Side-chain edits in a minibinder against a CdiI immunity protein domain

The target was a CdiI immunity protein domain-containing protein.

Target sequence: MIDEILSRAVVAYLGKEWSPFPRSDVEAVSALAEDDPETLIARVREIEAETMAVEVDWSTRTLSEGGRVARAAMAERHPELSEAALDALYWAFTYNWR

Starting minibinder sequence: SEEEEERARRHQALREASAEEVRRLLKEGDFEGAVEVARRVMEEVDDAEFLYKLKTRYANLAMRFVKDKEKKEKVVERIKEAKEEASQ

The two are predicted to dock like this:
Amino acid sequence: MIDEILSRAVVAYLGKEWSPFPRSDVEAVSALAEDDPETLIARVREIEAETMAVEVDWSTRTLSEGGRVARAAMAERHPELSEAALDALYWAFTYNWR
Amino acid sequence: SEEEEERARRHQALREASAEEVRRLLKEGDFEGAVEVARRVMEEVDDAEFLYKLKTRYANLAMRFVKDKEKKEKVVERIKEAKEEASQ
């Protein structure tokens, strides 16, 4: 099942819809939380860190191929993340490795 | 705030420009030059979070573009040791 609040928080945290580069917009995440913004922020930061930790064999992969490896790993591990959240994570990953 | 946004843009511009230079030097095999650019840029930064992001970015470039395993490990080590190794 898709976790809509978490998925929107990932997108908002990274600034995917408005920023030309990835952000760490804790305030945007807090605004989406209903009862416990600190837990939502922690969850989003964990998801970001997990994404950045995905290993890619760069000897055989382009930047976009590496990003797709990371996206696929997160999609498999986190079926609760929407396509939009996964796209935002892909985007941020490619910034960290370019 | 406007001040925070201006700093974020300045940090991103510096990160992008310096990463381009480091990447070019690594691809040319000028590992000493790449490390020197990274060290010089990091010396100008006093924001701990941004410094961490710079170190991570330069280490990622070395992991991506240095083919020789021994040289890769040395370049990564020198980048990670810059600036934050000294005070302790």

All structures and effects on binding described here were inferred by computation rather than measured.

The first variant, N60H/R64Y, altered the binder's third helix. N60 had hydrogen-bonded to the backbone of target N96 and rested against W97, while R64 lay against target W58, L63 and W97 and bonded to the W97 backbone. Predicted affinity decreased sharply. No reliable bound arrangement emerged, so the loss could not be traced to either edit.

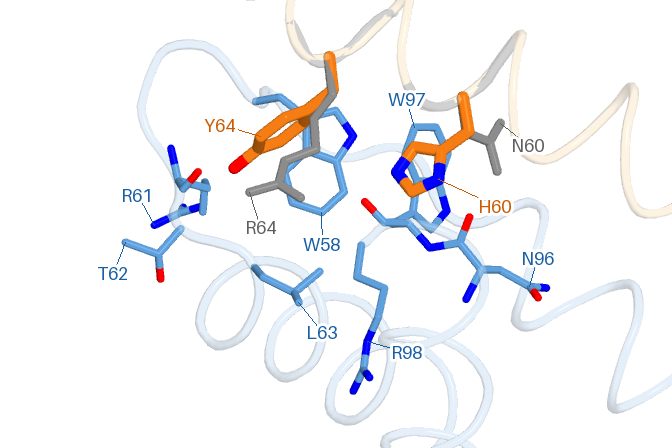
R64Y and N60H, overlaid on the earlier pose near target W58, L63, N96 and W97, with old side chains gray, new ones orange and target residues blue. Only one of the repeated predictions is pictured each time, with dashes for its possible hydrogen bonds; the description keeps to bonds found in a majority of the models.

Q12H/R23K changed the first helix, where Q12 touched target F21 and binder R23 bonded to the backbone of target R98. This variant was predicted to bind much more tightly and became the running best. H12 kept the F21 contact and added both packing and a hydrogen bond with target Y95, whereas K23 only grazed R98. Binder A8 now met F21, E16 formed a salt bridge with R98, and R15 moved its hydrogen bond from target N96 to Y95. Histidine, a ring that can also hydrogen-bond, plausibly suited this aromatic patch, although its effect was not isolated.

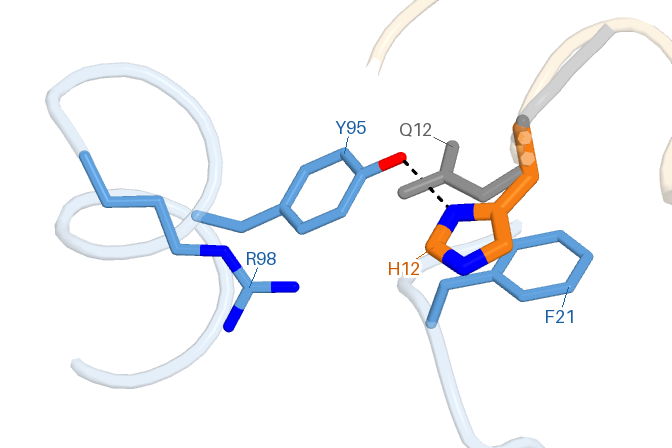
Q12H beside target F21, Y95 and R98.

H12L/E16K/N60V replaced the histidine on target F21 and Y95, the glutamate paired with target R98, and the asparagine at target N96 and W97. Predicted affinity was far lower, and the binder could not be placed with confidence. Leucine and valine have no side-chain hydrogen bonds to offer, and lysine would bring a positive charge toward R98, so any of the three could have contributed.

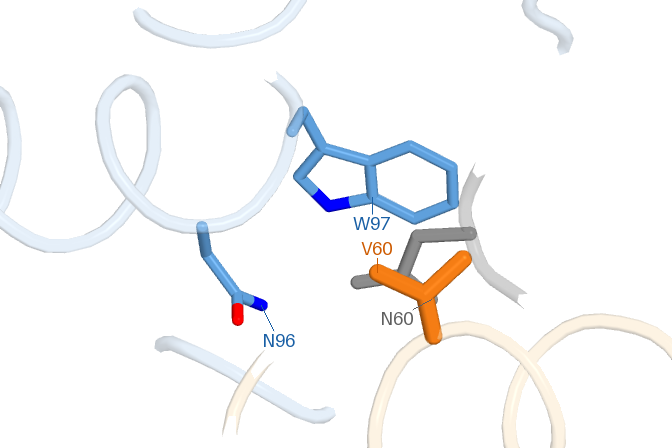
N60V beside target N96 and W97.

In R9L/R15Q/T56M, the outgoing R9 had skimmed target F21, R15 had packed and bonded with target Y95, and T56 had no lasting contact. Predicted affinity was essentially unchanged, and the edits were not kept. L9 settled against F21, Q15 reproduced both interactions with Y95, and M56 remained unengaged. Position 15 apparently did not need a positive charge.

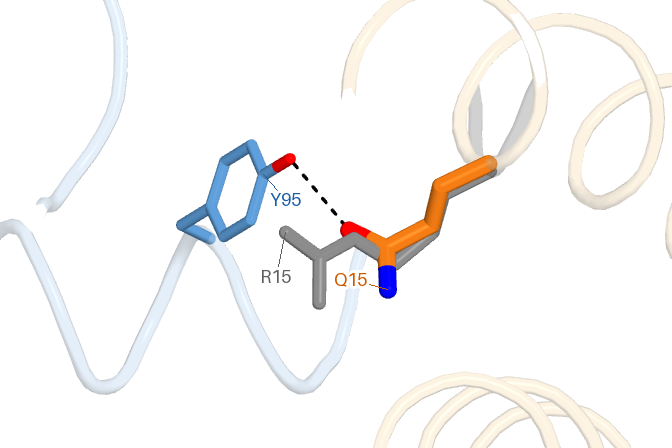
R15Q beside target Y95.

A8Y/R57Y/R64V involved both contacting helices. A8 had lain against target F21, R57 against target N96 and R98 with a bond to the R98 backbone, and R64 across target W58, L63 and W97. The variant was predicted to bind far worse and gave no dependable pose. Valine was probably too short to stand in for R64, though either tyrosine might also have fitted poorly.

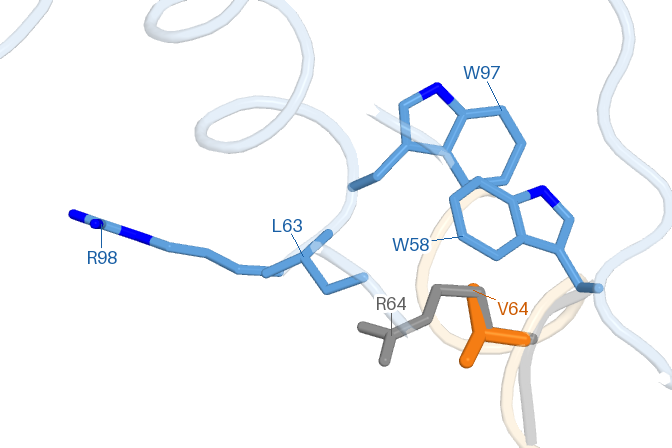
R64V, overlaid on the earlier pose, with target W58, L63, W97 and R98.

R15L/K23R/N60R exchanged the arginine bonded to target Y95, the lysine grazing target R98, and the asparagine at target N96 and W97. Predicted affinity increased, and this variant, which retained H12, became the running best. L15 packed against Y95 without a hydrogen bond, and the restored binder R23 regained the R98 backbone. R60 gave up the backbone bond to N96 but spread across target M52, N96 and W97. Binder R57 traded its bond to the R98 backbone for one to the Y95 backbone, and both it and A8 lost some packing. The longer reach of R60 may have helped, but the three edits were not separated.

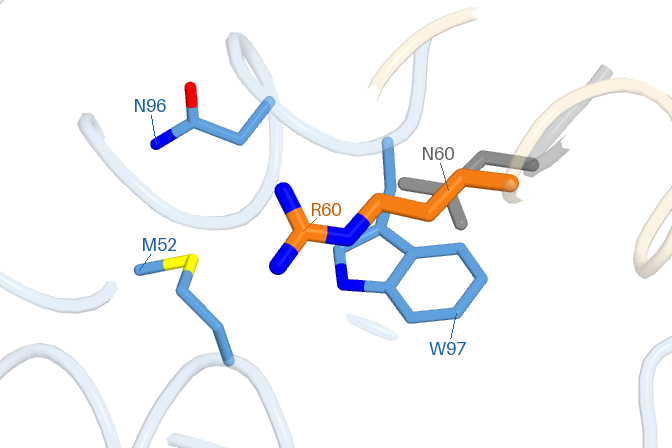
N60R beside target M52, N96 and W97.

T56M/R60N changed a threonine with no stable partner and the arginine spanning target M52, N96 and W97. The pair was predicted to diminish binding greatly. N60 recovered its original contacts but did not reach M52, M56 touched nothing consistently, and binder K53 gained a hydrogen bond to target S24. Since T56M had already appeared in a neutral variant, shortening residue 60 was the likelier cause.

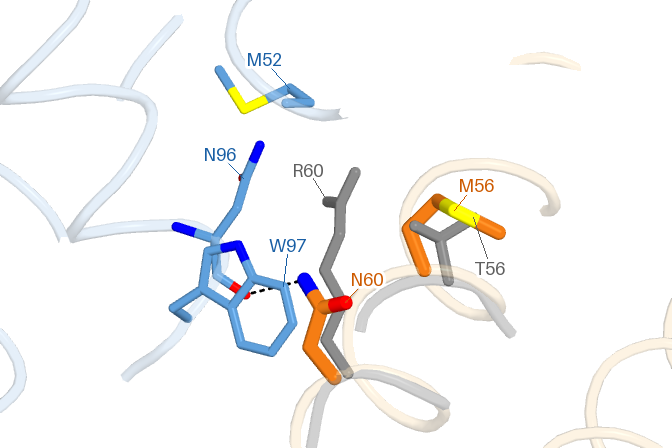
R60N and T56M with target M52, N96 and W97.

R57I/M63L replaced the arginine bonded to the backbone of target Y95 and N96 and the methionine resting on target W97. Binding was predicted to be much weaker. The new leucine still met W97, while I57 merely leaned on N96. The loss of the backbone hydrogen bonds offered the simplest explanation, although a poorer fit of the branched leucine could not be excluded.

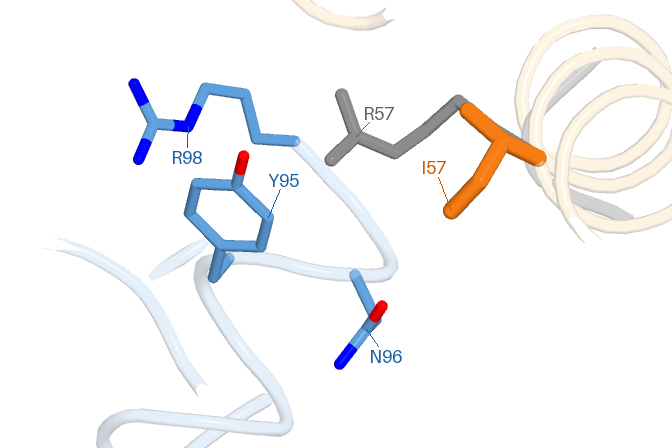
R57I beside target Y95, N96 and R98.

E5R/R57S edited the same arginine together with E5, which formed a salt bridge with target R23. Predicted affinity decreased steeply. R5 reached target W18 but sat near the like-charged target R23, and S57 made no persistent contact. Charge repulsion and the missing backbone bonds probably both mattered.

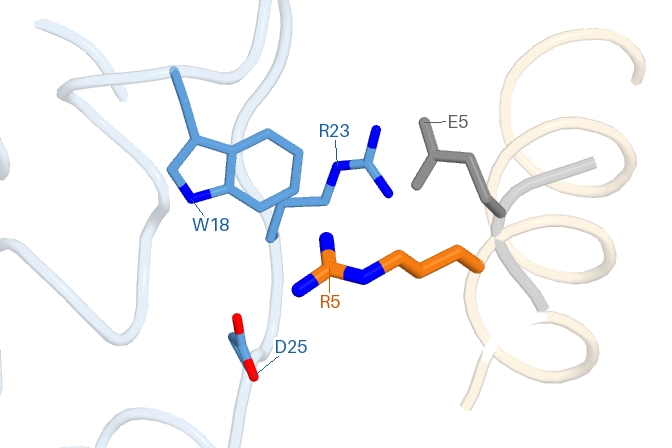
E5R beside target W18, R23 and D25.

A8W/H12Y/E16W placed large aromatics along the first helix. A8 had brushed target F21 and R23, H12 had engaged target F21 and Y95, and E16 had paired with target R98. The variant was predicted to bind much more weakly. W8 lay against target R23 and W16 against Y95 and R98, but Y12 retained only F21, and binder R57 lost its bond to the Y95 backbone. The added packing seemingly could not replace the polar interactions.

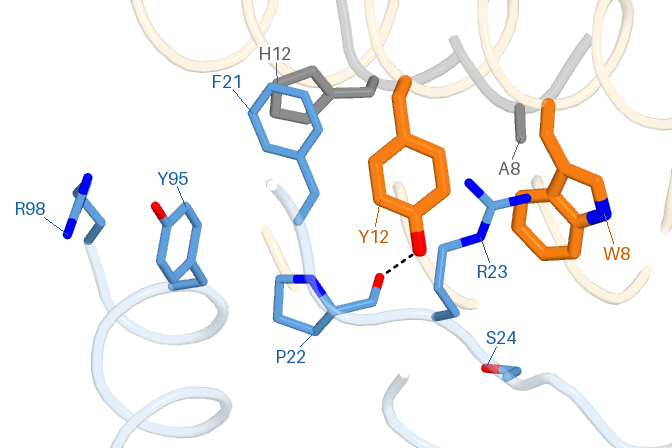
H12Y and A8W with target F21, R23, Y95 and R98.

T56Q/R78K concerned residues in the binder's third and fourth helices, neither in regular contact with the target. Predicted affinity stayed about level, and the running best was retained. The new side chains were equally uninvolved, as expected for positions outside the interface.

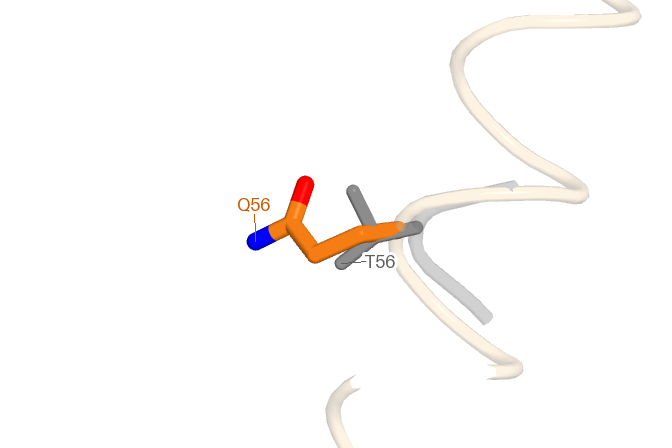
T56Q, with no target residue near enough to be drawn.

E5I/R57E replaced the salt-bridge partner of target R23 and the hydrogen-bond donor to the backbone of target Y95 and N96. Predicted affinity was much lower, with no trustworthy model of the complex. Isoleucine cannot form a salt bridge, and glutamate cannot donate to backbone carbonyls, which may have outweighed any attraction between E57 and target R98.

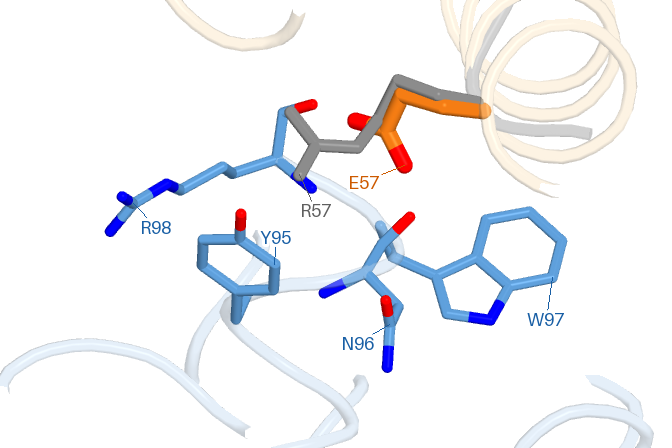
R57E, overlaid on the earlier pose, with target Y95, N96, W97 and R98.

R9Y/R23I removed two binder arginines, the first lying near the positive charge of target R23 and the second bonded to the backbone of target R98. The variant was predicted to bind about as well and was not carried forward. Y9 packed against target P20 and F21, while I23 scarcely reached R98. Binder A8 gained contact with F21, and R57 picked up a bond to the R98 backbone. Gains and losses may have cancelled, or both positions may have mattered little.

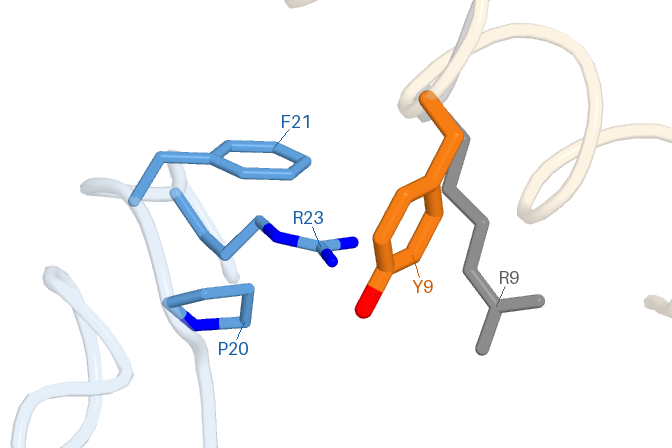
R9Y beside target P20, F21 and R23.

L15Y/R23Y/R60L altered the leucine on target Y95, the arginine bonded to target R98, and the arginine covering target M52, N96 and W97. A large decrease in predicted affinity followed, and the binding pose was uncertain. This was consistent with a preference for arginine at position 60, but the tyrosines could also have been responsible.

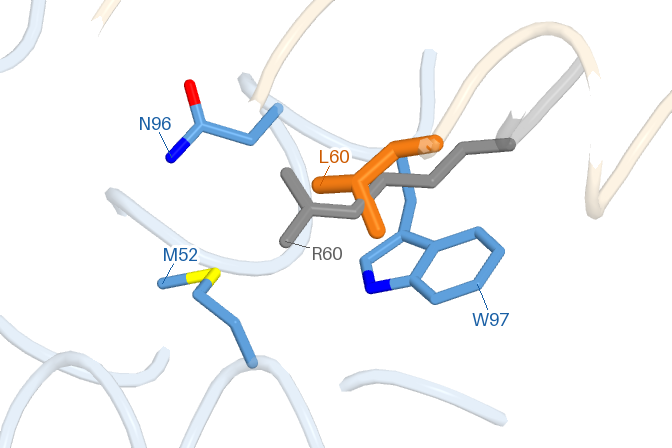
R60L beside target M52, N96 and W97.

In H12F/L61W, the histidine had contacted target F21 and bonded to Y95, whereas the leucine had only a glancing contact with target R98. These edits were predicted to diminish binding markedly. F12 touched both aromatic rings but lacked the hydrogen bond, and W61 packed against R98 and bonded to its backbone. Binder R57 gained packing on target Y95 and N96, while R60 lost target M52. The contacts alone did not clearly explain so large a drop, though the H12 bond and the M52 contact may have been worth more than their replacements.

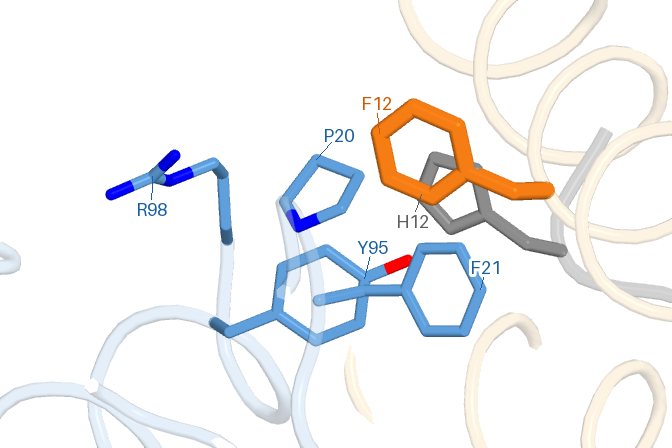
H12F beside target P20, F21, Y95 and R98.

E5R/A8L changed the glutamate paired with target R23 and the alanine at the edge of target F21 and R23. The variant was predicted to bind far worse. R5 found no stable partner and L8 hardly met target R23, although binder E16 gained a hydrogen bond to target Y95. The broken salt bridge was again a likely cause.

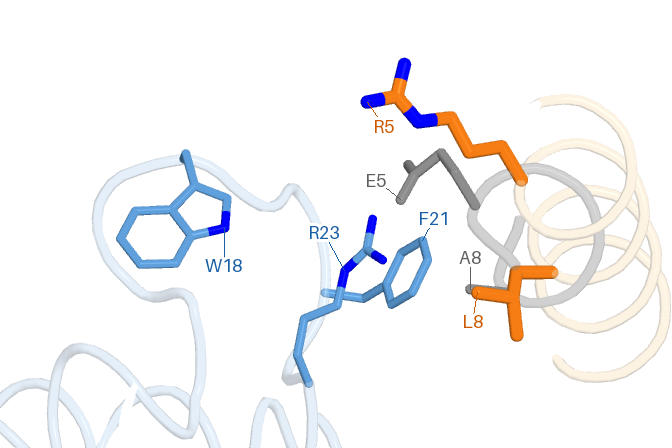
E5R and A8L with target W18, F21 and R23.

R9I/L15Y/R23P replaced the arginine near target R23, the leucine on target Y95, and the arginine bonded to target R98. Predicted affinity was lower. I9 lightly touched target F21, Y15 packed against Y95 and bonded to its backbone, and P23 had no sustained contact. Binder R57 shifted a backbone bond from Y95 to R98, while A8 and L61 gained packing on F21 and R98, respectively. These contacts gave no clear reason for the decrease, but proline may have destabilized the first helix.

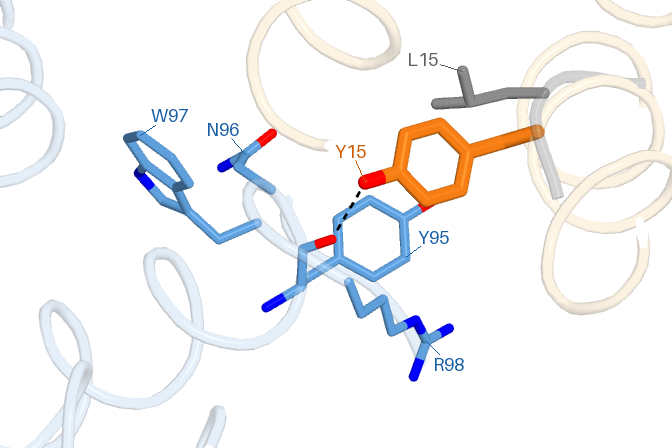
L15Y beside target Y95, N96, W97 and R98.

E5R/R64F substituted the partner of target R23 and the arginine lying across target W58, L63 and W97. Predicted affinity decreased greatly, and no convincing complex was obtained. Beyond the charge reversal at position 5, phenylalanine could not have supplied the hydrogen bond to the W97 backbone, which may have added to the loss.

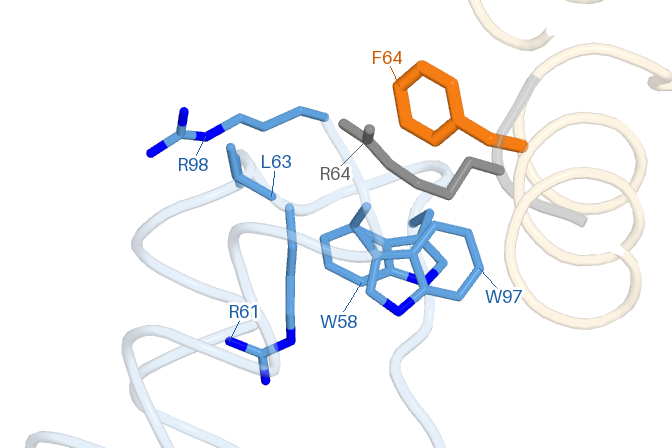
R64F beside target W58, R61, L63, W97 and R98.

L15Y/R57S/R60V changed the leucine on target Y95, the arginine bonded to the backbone of target Y95 and N96, and the arginine over target M52, N96 and W97. It was predicted to bind far more weakly, and its placement on the target was unresolved. Shortening both arginines plausibly removed much of the third helix's hold, though a contribution from Y15 remained possible.

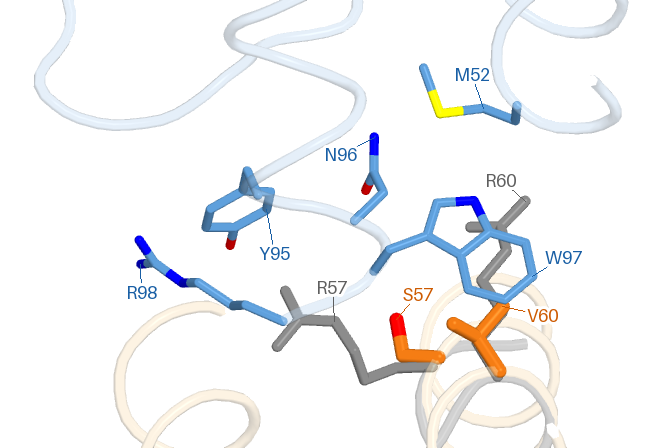
R60V and R57S, overlaid on the earlier pose, with target M52, Y95, N96, W97 and R98.

The best design overall was the sixth variant, which differed from the start by Q12H/R15L/N60R and was predicted to bind much more tightly than the starting minibinder.

Final sequence: SEEEEERARRHHALLEASAEEVRRLLKEGDFEGAVEVARRVMEEVDDAEFLYKLKTRYARLAMRFVKDKEKKEKVVERIKEAKEEASQ

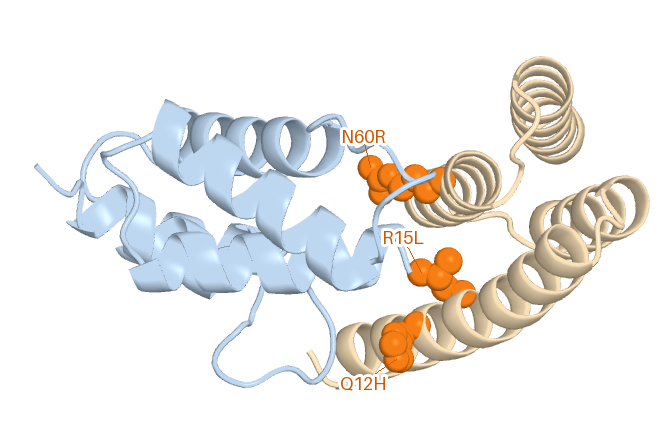
The final complex, with the target pale blue, the binder pale orange and the side chains that differ from the start as orange spheres.

Taken together, the predictions favored a binder that engaged the target's Y95 to R98 stretch with two helices. On the third helix they favored long side chains: R57 to hydrogen-bond with the backbone of target Y95 and N96, R60 to cover target M52, N96 and W97, M63 to rest on W97, and R64 to span target W58, L63 and W97 while bonding to the W97 backbone. On the first helix they favored a hydrogen-bonding ring, H12, against target F21 and Y95, flanked by the acidic E5 and E16 opposite target R23 and R98. Leucine at position 15 sufficed to cover Y95, and binder positions 9, 23, 56 and 78 tolerated some substitutions.

Because edits always came in groups, these preferences remained inferences. The predictions disfavored variants that removed or reversed the two acidic charges, replaced the third helix's interface arginines, exchanged H12 for leucine or a larger ring, enlarged A8, or put proline in the first helix. Extra hydrophobic bulk generally did not make up for a lost salt bridge or for the hydrogen bonds of H12, R57 and R64.